Mutating a minibinder against a LysR substrate binding domain-containing protein

The target was a LysR substrate binding domain-containing protein from Caloramator quimbayensis.

Target sequence: MCITMDIRALQSFIMLANTLNFTRAAELMYISQPSLSKQIVNLEDELGVPLFKRNKRGVELTVYGKVFLNDAKEIINQWEKSINHIEQVKYGDNGFVRIGFIRDFPIKIVPESIKLFTKENPEVNIKLKEFGENECIEVLCKGDVDAVFTFWEGIKNSEDFDYLIIKKIQYV

Starting minibinder: PPPTGAEELRRLRDENEREVRASGDPNLDDYLHIFPPGPGRLPDAIRRRILRLARAALRVAAQ

The two are predicted to dock like this:
């Protein structure tokens, strides 16, 4: 099978799945309704199945459309991450870095480290966000951050990550 | 050619682990870590920024 996937068609599919209305989806996509309809038909032809059906109550997803919706969203997410990675590489060492850290941390090592880093690397923009204990692995896996500061127990038993040991925390 | 960010990270991790093992502490759960994604999941430039931050954190931790 020759893959001729079109990102615009996936975006149109997702928009139609959210609105279940061809005219409204086309408006939100800033294209004509005939153009949106053609993108959907071409996608259905490539997949060999209908993704939508029409009836007296309007437009509905088929069983194939429901299955494909989650996959289409993941493909679009990965495409956007790839574009963001290209942009970051274009800046070399002078771009930005997205750092997460665990919420309710009693020691100041994270902000002190950021302060020292920024002093030595003023051209790099750090984007910081805190997360709950159970969120840290999820956001790292999804690619929403480039690294997290957290404790080993939250990441334990995953080979998808690398690590550096920073400091033993003694809380009295 | 100069080492990649992944090669530098691995070297730093190996040195870091040796130092922790020398301390004799069996419990890593009490240690703050920085976790980047595994090799091949980030462009080299981004991994190098993370390495510079990690080195800053190790220097702060040593104070």
């Amino acid at each position: 099978m020759c893959i001729t996937m079109d990102i615009r068609a996936l975006q149109s599919f997702i928009m139609l799945a959210n609105t279940l209305n061809f005219t409204r989806a086309a408006e939100l996509m800033y294209i004509s309704q005939p153009s949106l309809s053609k993108q959907i038909v071409n996608l259905e032809d490539e997949l060999g199945v209908p993704l939508f059906k029409r009836n007296k109550r309007g437009v509905e997803l088929t069983v194939y459309g429901k299955v494909f919706l989650n996959d289409a969203k993941e493909i679009i997410n990965q495409w956007e991450k790839s574009i963001n990675h290209i942009e970051q590489v274009k800046y070399g060492d002078n771009g930005f870095v997205r750092i997460g850290f665990i919420r309710d941390f009693p020691i100041k090592i994270v902000p002190e480290s950021i302060k020292l880093f920024t002093k030595e690397n003023p051209e790099v923009n750090i984007k910081l966000k805190e997360f709950g204990e159970n969120e840290c692995i999820e956001v790292l896996c999804k690619g929403d951050v480039d690294a997290v500061f957290t404790f080993w127990e939250g990441i334990k038993n995953s080979e998808d990550f690398d690590y550096l040991i920073i400091k033993k925390i003694q809380y009295v | 050619p100069p080492p990649t960010g992944a090669e530098e990270l691995r070297r730093l991790r190996d040195e870091n682990e040796r130092e922790v093992r020398a301390s004799g502490d069996p419990n890593l759960d009490d240690y703050l870590h920085i976790f980047p994604p595994g090799p091949g999941r980030l462009p080299d430039a981004i991994r190098r920024r993370i390495l510079r931050l990690a080195r800053a954190a190790l220097r702060v931790a040593a104070q």

All structures and binding changes described here were predicted by computation, and none was measured.

1. The first mutant was D25N+P36N+L53N. In the starting binder, Asp25 formed a salt bridge with target Lys168, Pro36 lay against target Asp162, and Leu53 sat among target Ile99, Ile114, Phe117 and Phe149. Predicted affinity fell sharply, and no reliable pose emerged. Putting a polar amide into Leu53's hydrophobic pocket was a likely cause, though the mutations were not separated.

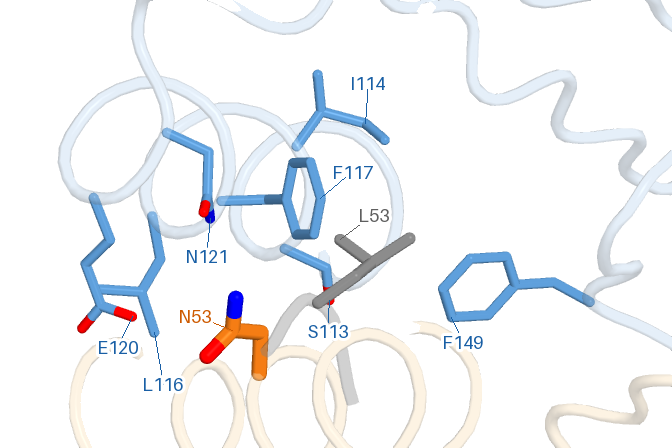
L53N near target Ile114, Phe117 and Phe149, with the old side chain gray, the new one orange and target residues blue. The close-ups each come from a single predicted structure, whose polar contacts are dashed; the discussion ignores those that don't recur across predictions.

2. P36A changed the binder strand's proline that touched target Asp162 and shared a backbone hydrogen bond with it. Computed binding stayed about level, so the starting design remained the incumbent. Ala36 kept the backbone bond and binder Arg47 gained a salt bridge to Asp162, perhaps offset by lost contacts with target Tyr163.

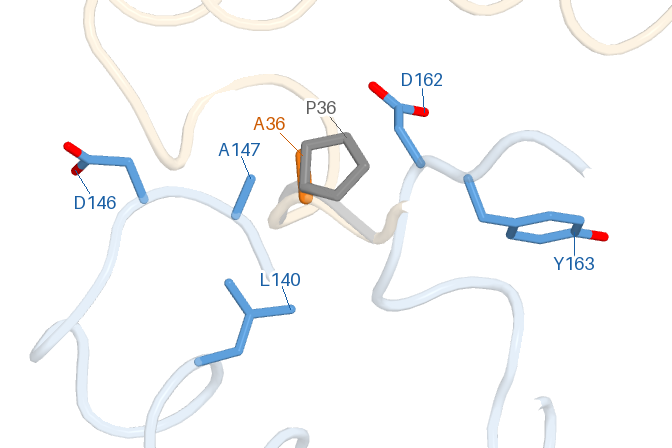
P36A beside target Asp162 and Tyr163.

3. A45Y enlarged a residue in the binder's second helix that rested against target Gly92. Predicted affinity hardly moved. The tyrosine reached target Glu87 and Tyr91 and hydrogen-bonded to Asp93, but neighbouring binder residues let go of target His85, Gln88 and Val89, apparently an even trade.

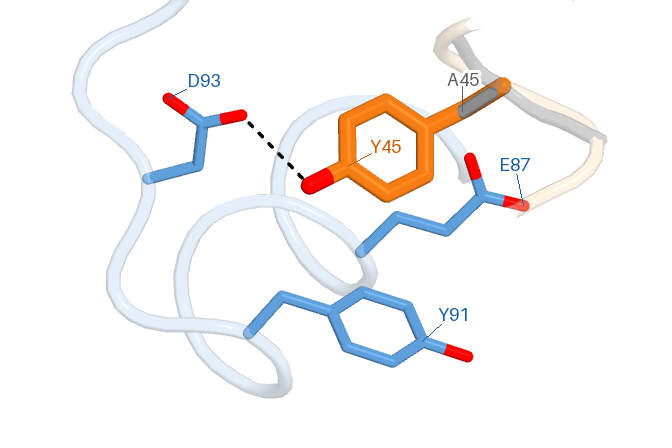
A45Y with target Glu87, Tyr91 and Asp93, the old binder overlaid on the new pose.

4. H33M replaced a strand histidine that paired with the backbone of target Thr150 and touched Trp152, Tyr163, Leu164 and Ile165. The modelled interface deteriorated. Met33 instead met target Phe149 and Ile166 and bonded to the Leu164 backbone. These had been the partners of binder Ile34, suggesting that the strand slipped out of register without a ring at position 33.

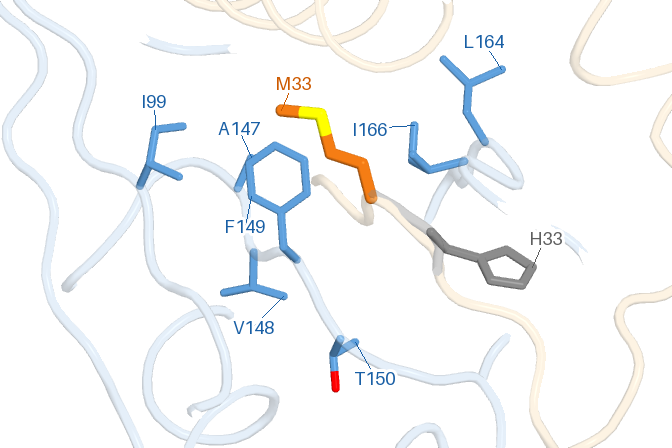
H33M among target Phe149, Thr150, Leu164 and Ile166.

5. Next came F35E+L42F+A45M. Binder Phe35 lay among target Val148, Phe151, Trp152, Ile155 and Tyr163, while Leu42 grazed the target and Ala45 met its Gly92. Computed binding went down steeply. Glu35 lost the ring's contacts and switched its backbone bond from target Val148 to Asp162; Phe42 stayed peripheral, and Met45 reached target Asn84 and Glu87. A charge at so hydrophobic a site was the likeliest problem.

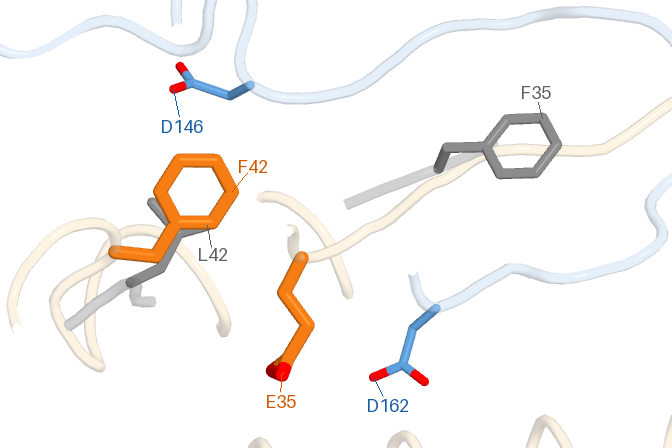
F35E and L42F with target Asp146 and Asp162, the old binder overlaid on the new pose.

6. H33Y+I34L+F35I rewrote the middle of the strand, where His33 touched target Trp152, Ile34 faced target Phe149 and Ile166, and Phe35 occupied the patch just described. Predicted affinity rose, and this mutant became the incumbent. The backbone bonds to target Thr150, Leu164 and Val148 all survived. Tyr33 added target Phe151, Leu34 retained Phe149 and Ile166, and Ile35 reached target Leu140 and Phe161. The new side chains may have fitted better together, but none could take sole credit.

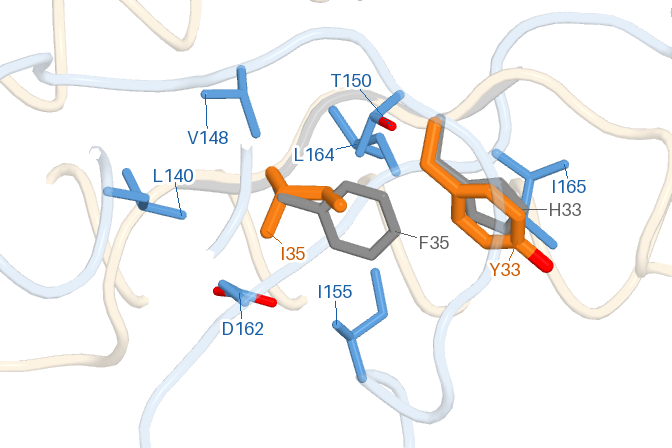
F35I and H33Y near target Leu140, Val148, Thr150 and Ile155.

7. L34Y altered the newly installed leucine that lay against target Phe149 and Ile166. Predicted affinity decreased. Tyr34 kept those partners and added target Ala147, but farther along the binder, backbone bonds to target Asp162 and Asp160 disappeared. The larger ring probably wedged that end of the strand away.

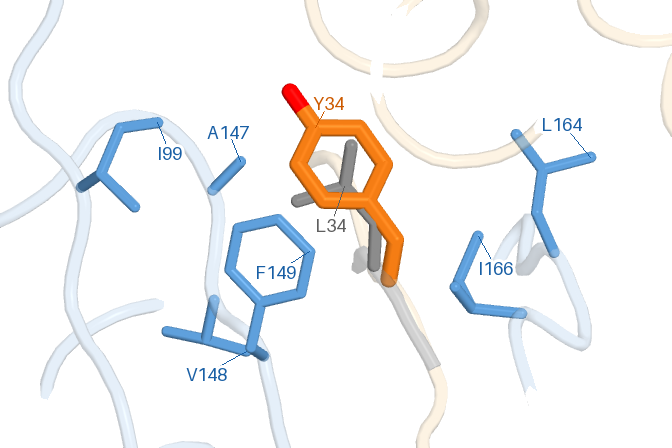
L34Y among target Ala147, Phe149, Leu164 and Ile166.

8. L9V shortened a residue of the first helix that touched target Asp162 and Leu164. Computed binding went down. Val9 kept both partners, although binder Asn16 and Ala61 lost packing against target Ile165 and Ile166, respectively. The local contacts did not explain the result; valine's weaker preference for helices may have contributed.

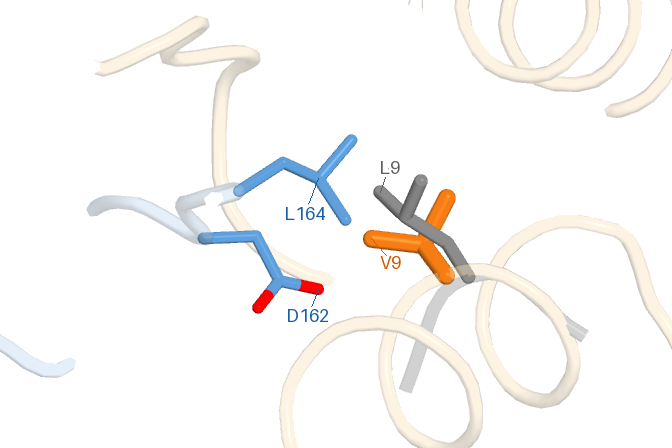
L9V beside target Asp162 and Leu164.

9. E17S+R52M+L53I involved both helices. Glu17 hydrogen-bonded to target Tyr163, Arg52 to target Asp93 and Asn121, and Leu53 filled its hydrophobic pocket. The modelled interface deteriorated badly. Those hydrogen bonds vanished, and Ile53 kept target Ile99 and Phe117 but lost Ile114 and Phe149. Poorer pocket filling and the loss of polar anchors could both have mattered.

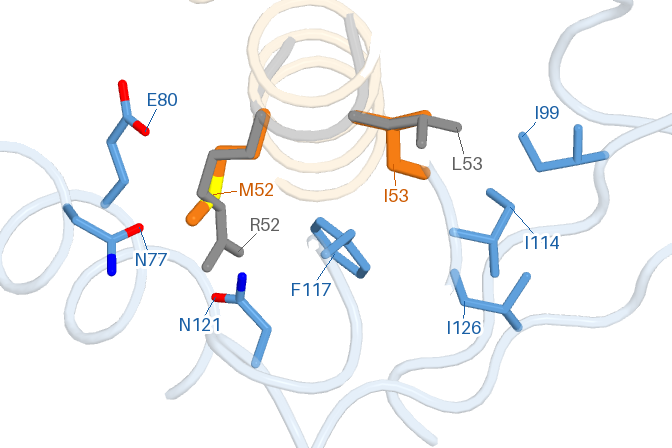
R52M and L53I with target Glu80, Ile99, Ile114 and Phe117, the old binder overlaid on the new pose.

10. Y33H restored histidine where the incumbent's tyrosine touched target Phe151, Trp152, Tyr163 and Ile165. Predicted affinity was essentially unchanged, and Tyr33 stayed. His33 preserved the backbone bond to target Thr150 and most of the packing. Either ring seemed adequate, which pointed to positions 34 and 35 for the gain in mutant 6.

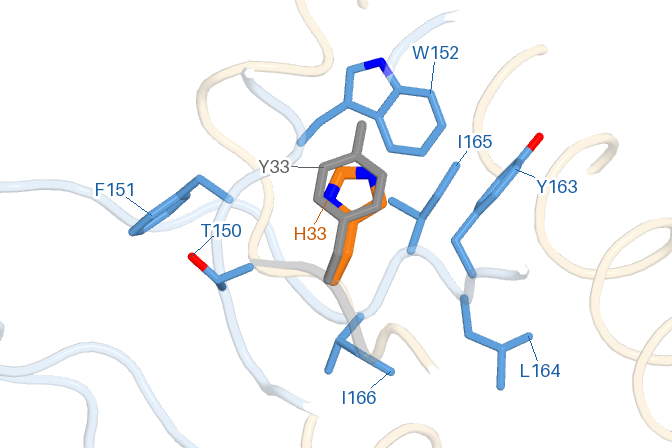
Y33H near target Thr150, Phe151, Trp152 and Tyr163.

11. L32K put a charge in place of a leucine that contacted target Ile107, Phe149, Thr150 and Ile169 and paired with the backbone of Ile166 and Lys167. Predicted affinity fell. Lys32 made only glancing contacts and lost the backbone bonds, presumably because this nonpolar site could not compensate for stripping water from its amino group.

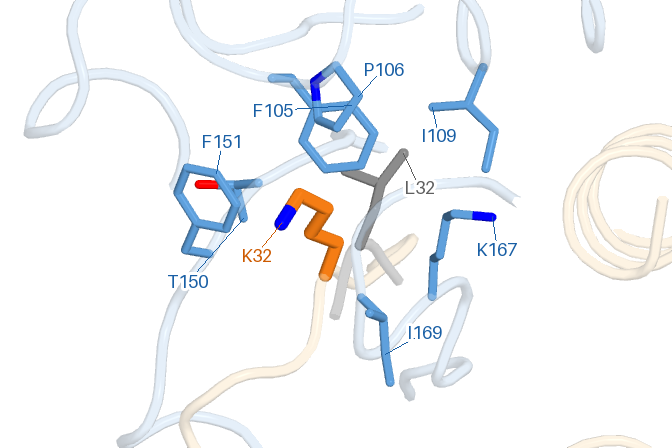
L32K near target Phe105, Thr150, Phe151 and Ile169.

12. In L34E+P37V+L42F, the outgoing residues were Leu34, against target Phe149 and Ile166, Pro37, against target Leu140, and the peripheral Leu42. Computed binding went down. Glu34 kept the leucine's neighbours, Val37 bonded to the backbone of target Asp146, and Phe42 met target Gly143, while backbone bonds to target Asp160 and Asp162 were lost. Burying a carboxylate was a plausible cost, as was rearranging the strand's end.

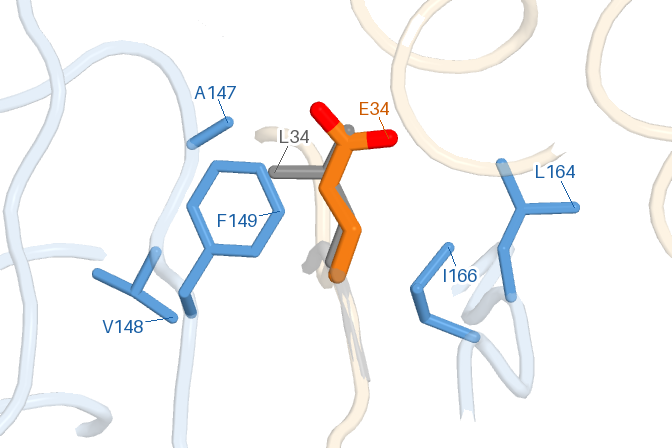
L34E among target Phe149, Leu164 and Ile166.

13. P43D swapped out a loop proline that leaned on target His85 and Val89. The modelled interface was about as good as before. Asp43 only brushed target Gln88, so the proline's contacts appeared to contribute little.

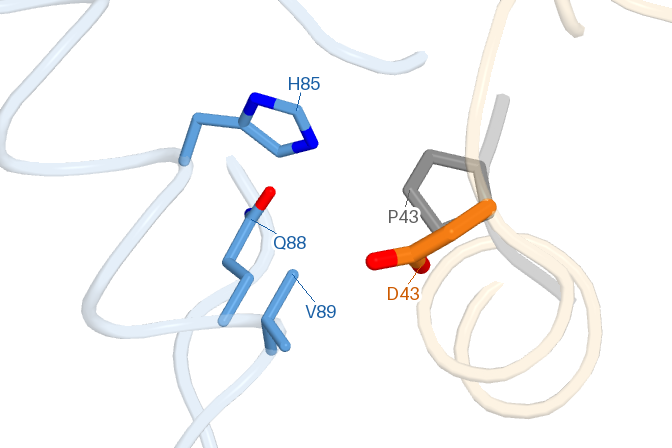
P43D beside target His85, Gln88 and Val89.

14. V20I+Y33H+I35F enlarged Val20, which touched target Ile165, and reverted Tyr33, by target Trp152, and Ile35, by target Leu140 and Phe161. Predicted affinity decreased. Ile20 still met Ile165, while His33 and Phe35 resumed their original contacts, leaving position 35 without Leu140 and Phe161. Since Y33H alone had been neutral, this suggested a preference for isoleucine at 35, though V20I could not be excluded.

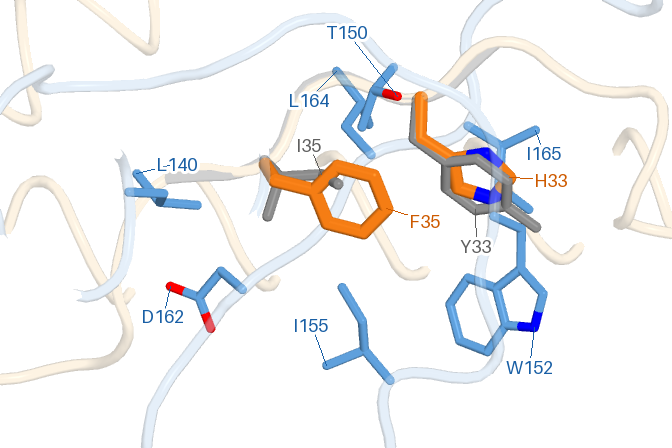
I35F and Y33H near target Leu140, Thr150, Trp152 and Ile155.

15. L32A trimmed the leucine that reached target Ile107, Phe149, Thr150 and Ile169. The modelled interface deteriorated. Ala32 held its backbone bonds but exchanged that packing for contact with target Phe105. Strand pairing alone was apparently not enough here without a substantial side chain.

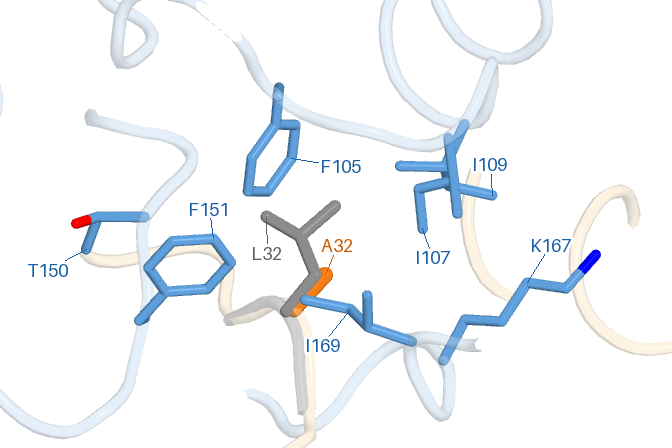
L32A near target Phe105, Ile107, Thr150 and Ile169.

16. R49S+L53H+A54Y changed the second helix. Arg49 hydrogen-bonded to the backbone of target Gln88, Gly92 and Phe96, Leu53 occupied its pocket, and Ala54 scarcely reached target Leu164. Computed binding went far down, and the pose shifted. Ser49 and His53 both bonded to target Glu120, while Tyr54 lay on target Leu164 and Ile166. The helix had probably lost its polar and hydrophobic anchors together.

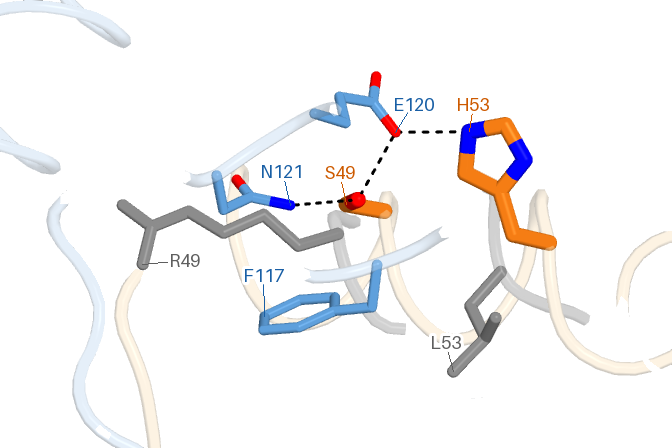
R49S and L53H with target Phe117, Glu120 and Asn121, the old binder overlaid on the new pose.

17. R52M, now alone, replaced the arginine that touched target Phe117 and hydrogen-bonded to Asp93 and Asn121. Predicted affinity held roughly steady. Met52 retained only the Phe117 contact, so those hydrogen bonds seemed dispensable, and E17S or L53I became the likelier source of the loss in mutant 9.

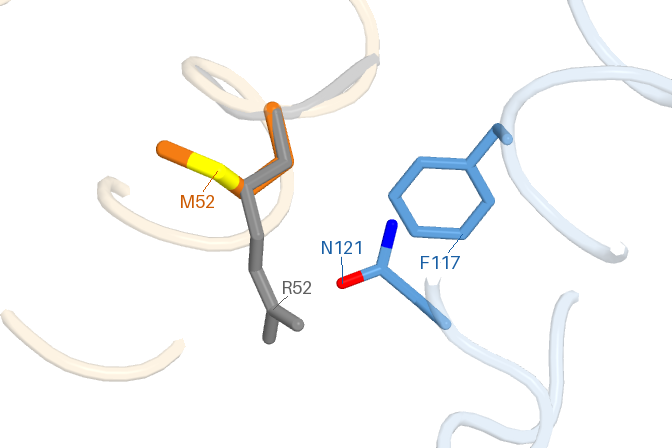
R52M with target Phe117 and Asn121, the old binder overlaid on the new pose.

18. P36A returned, this time with the rewritten strand, where Pro36 still lay against target Asp162. Predicted affinity increased, making this the new incumbent. Ala36 kept the backbone bond, binder Arg47 gained a salt bridge to Asp162, and binder Arg13 bonded to the backbone of target Phe161. The same salt bridge had appeared without benefit in mutant 2, so the gain apparently depended on the neighbouring strand residues.

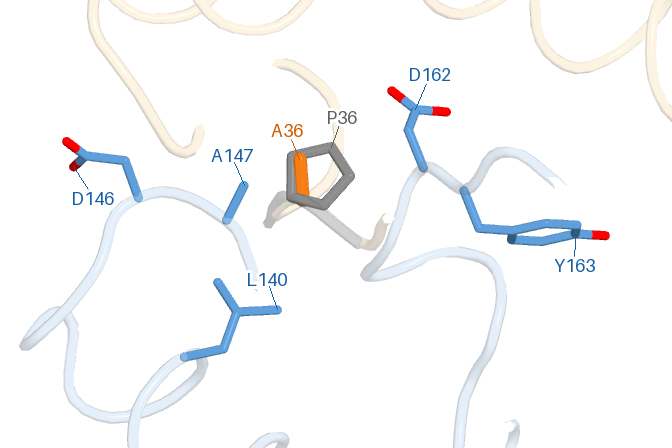
P36A near target Leu140, Asp162 and Tyr163.

19. L32Y introduced a ring where leucine contacted target Ile107, Phe149 and Thr150. Computed binding stayed much the same, and the incumbent was retained. Tyr32 kept the backbone pairing and found other partners in target Phe105, Pro106, Phe151, Lys167 and Ile169. Unlike lysine or alanine, it seemed to offer enough nonpolar surface to stand in for leucine.

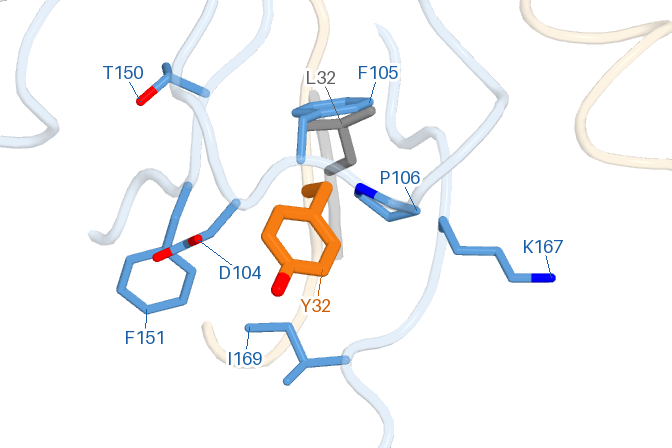
L32Y among target Phe105, Pro106, Phe151 and Ile169.

The best design overall was mutant 18, which carried H33Y+I34L+F35I+P36A and had a confidently modelled interface and higher predicted affinity than the start.

Final sequence: PPPTGAEELRRLRDENEREVRASGDPNLDDYLYLIAPGPGRLPDAIRRRILRLARAALRVAAQ

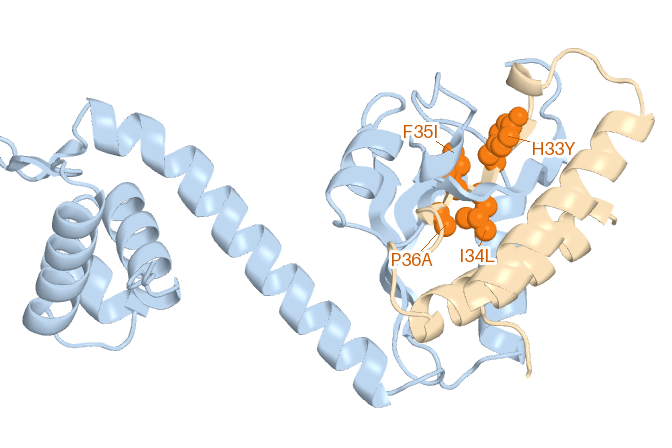
The final complex, with the target pale blue, the binder pale orange and the side chains of H33Y+I34L+F35I+P36A as orange spheres.

The predictions favored a binder whose strand, around positions 32 to 36, paired with target backbone on both sides: Val148 to Thr150 on one, Asp162 to Lys167 on the other. Binder position 32 did best with a large, uncharged side chain, leucine or tyrosine, and 33 with a ring, histidine or tyrosine. Leucine at 34 with isoleucine at 35 was the best pairing tried, and alanine at 36 helped only once the strand had been rewritten.

On the helices, the predictions favored keeping Leu9, and probably Leu53 in the pocket formed by target Ile99, Ile114, Phe117 and Phe149, along with Arg49 against the target backbone. The evidence for those last two came only from combined mutations. Binder positions 43, 45 and 52 tolerated the single changes tried. The changes to avoid were charges at the strand's hydrophobic positions 32, 34 and 35, alanine at 32, methionine at 33, tyrosine at 34 and polar residues at 53.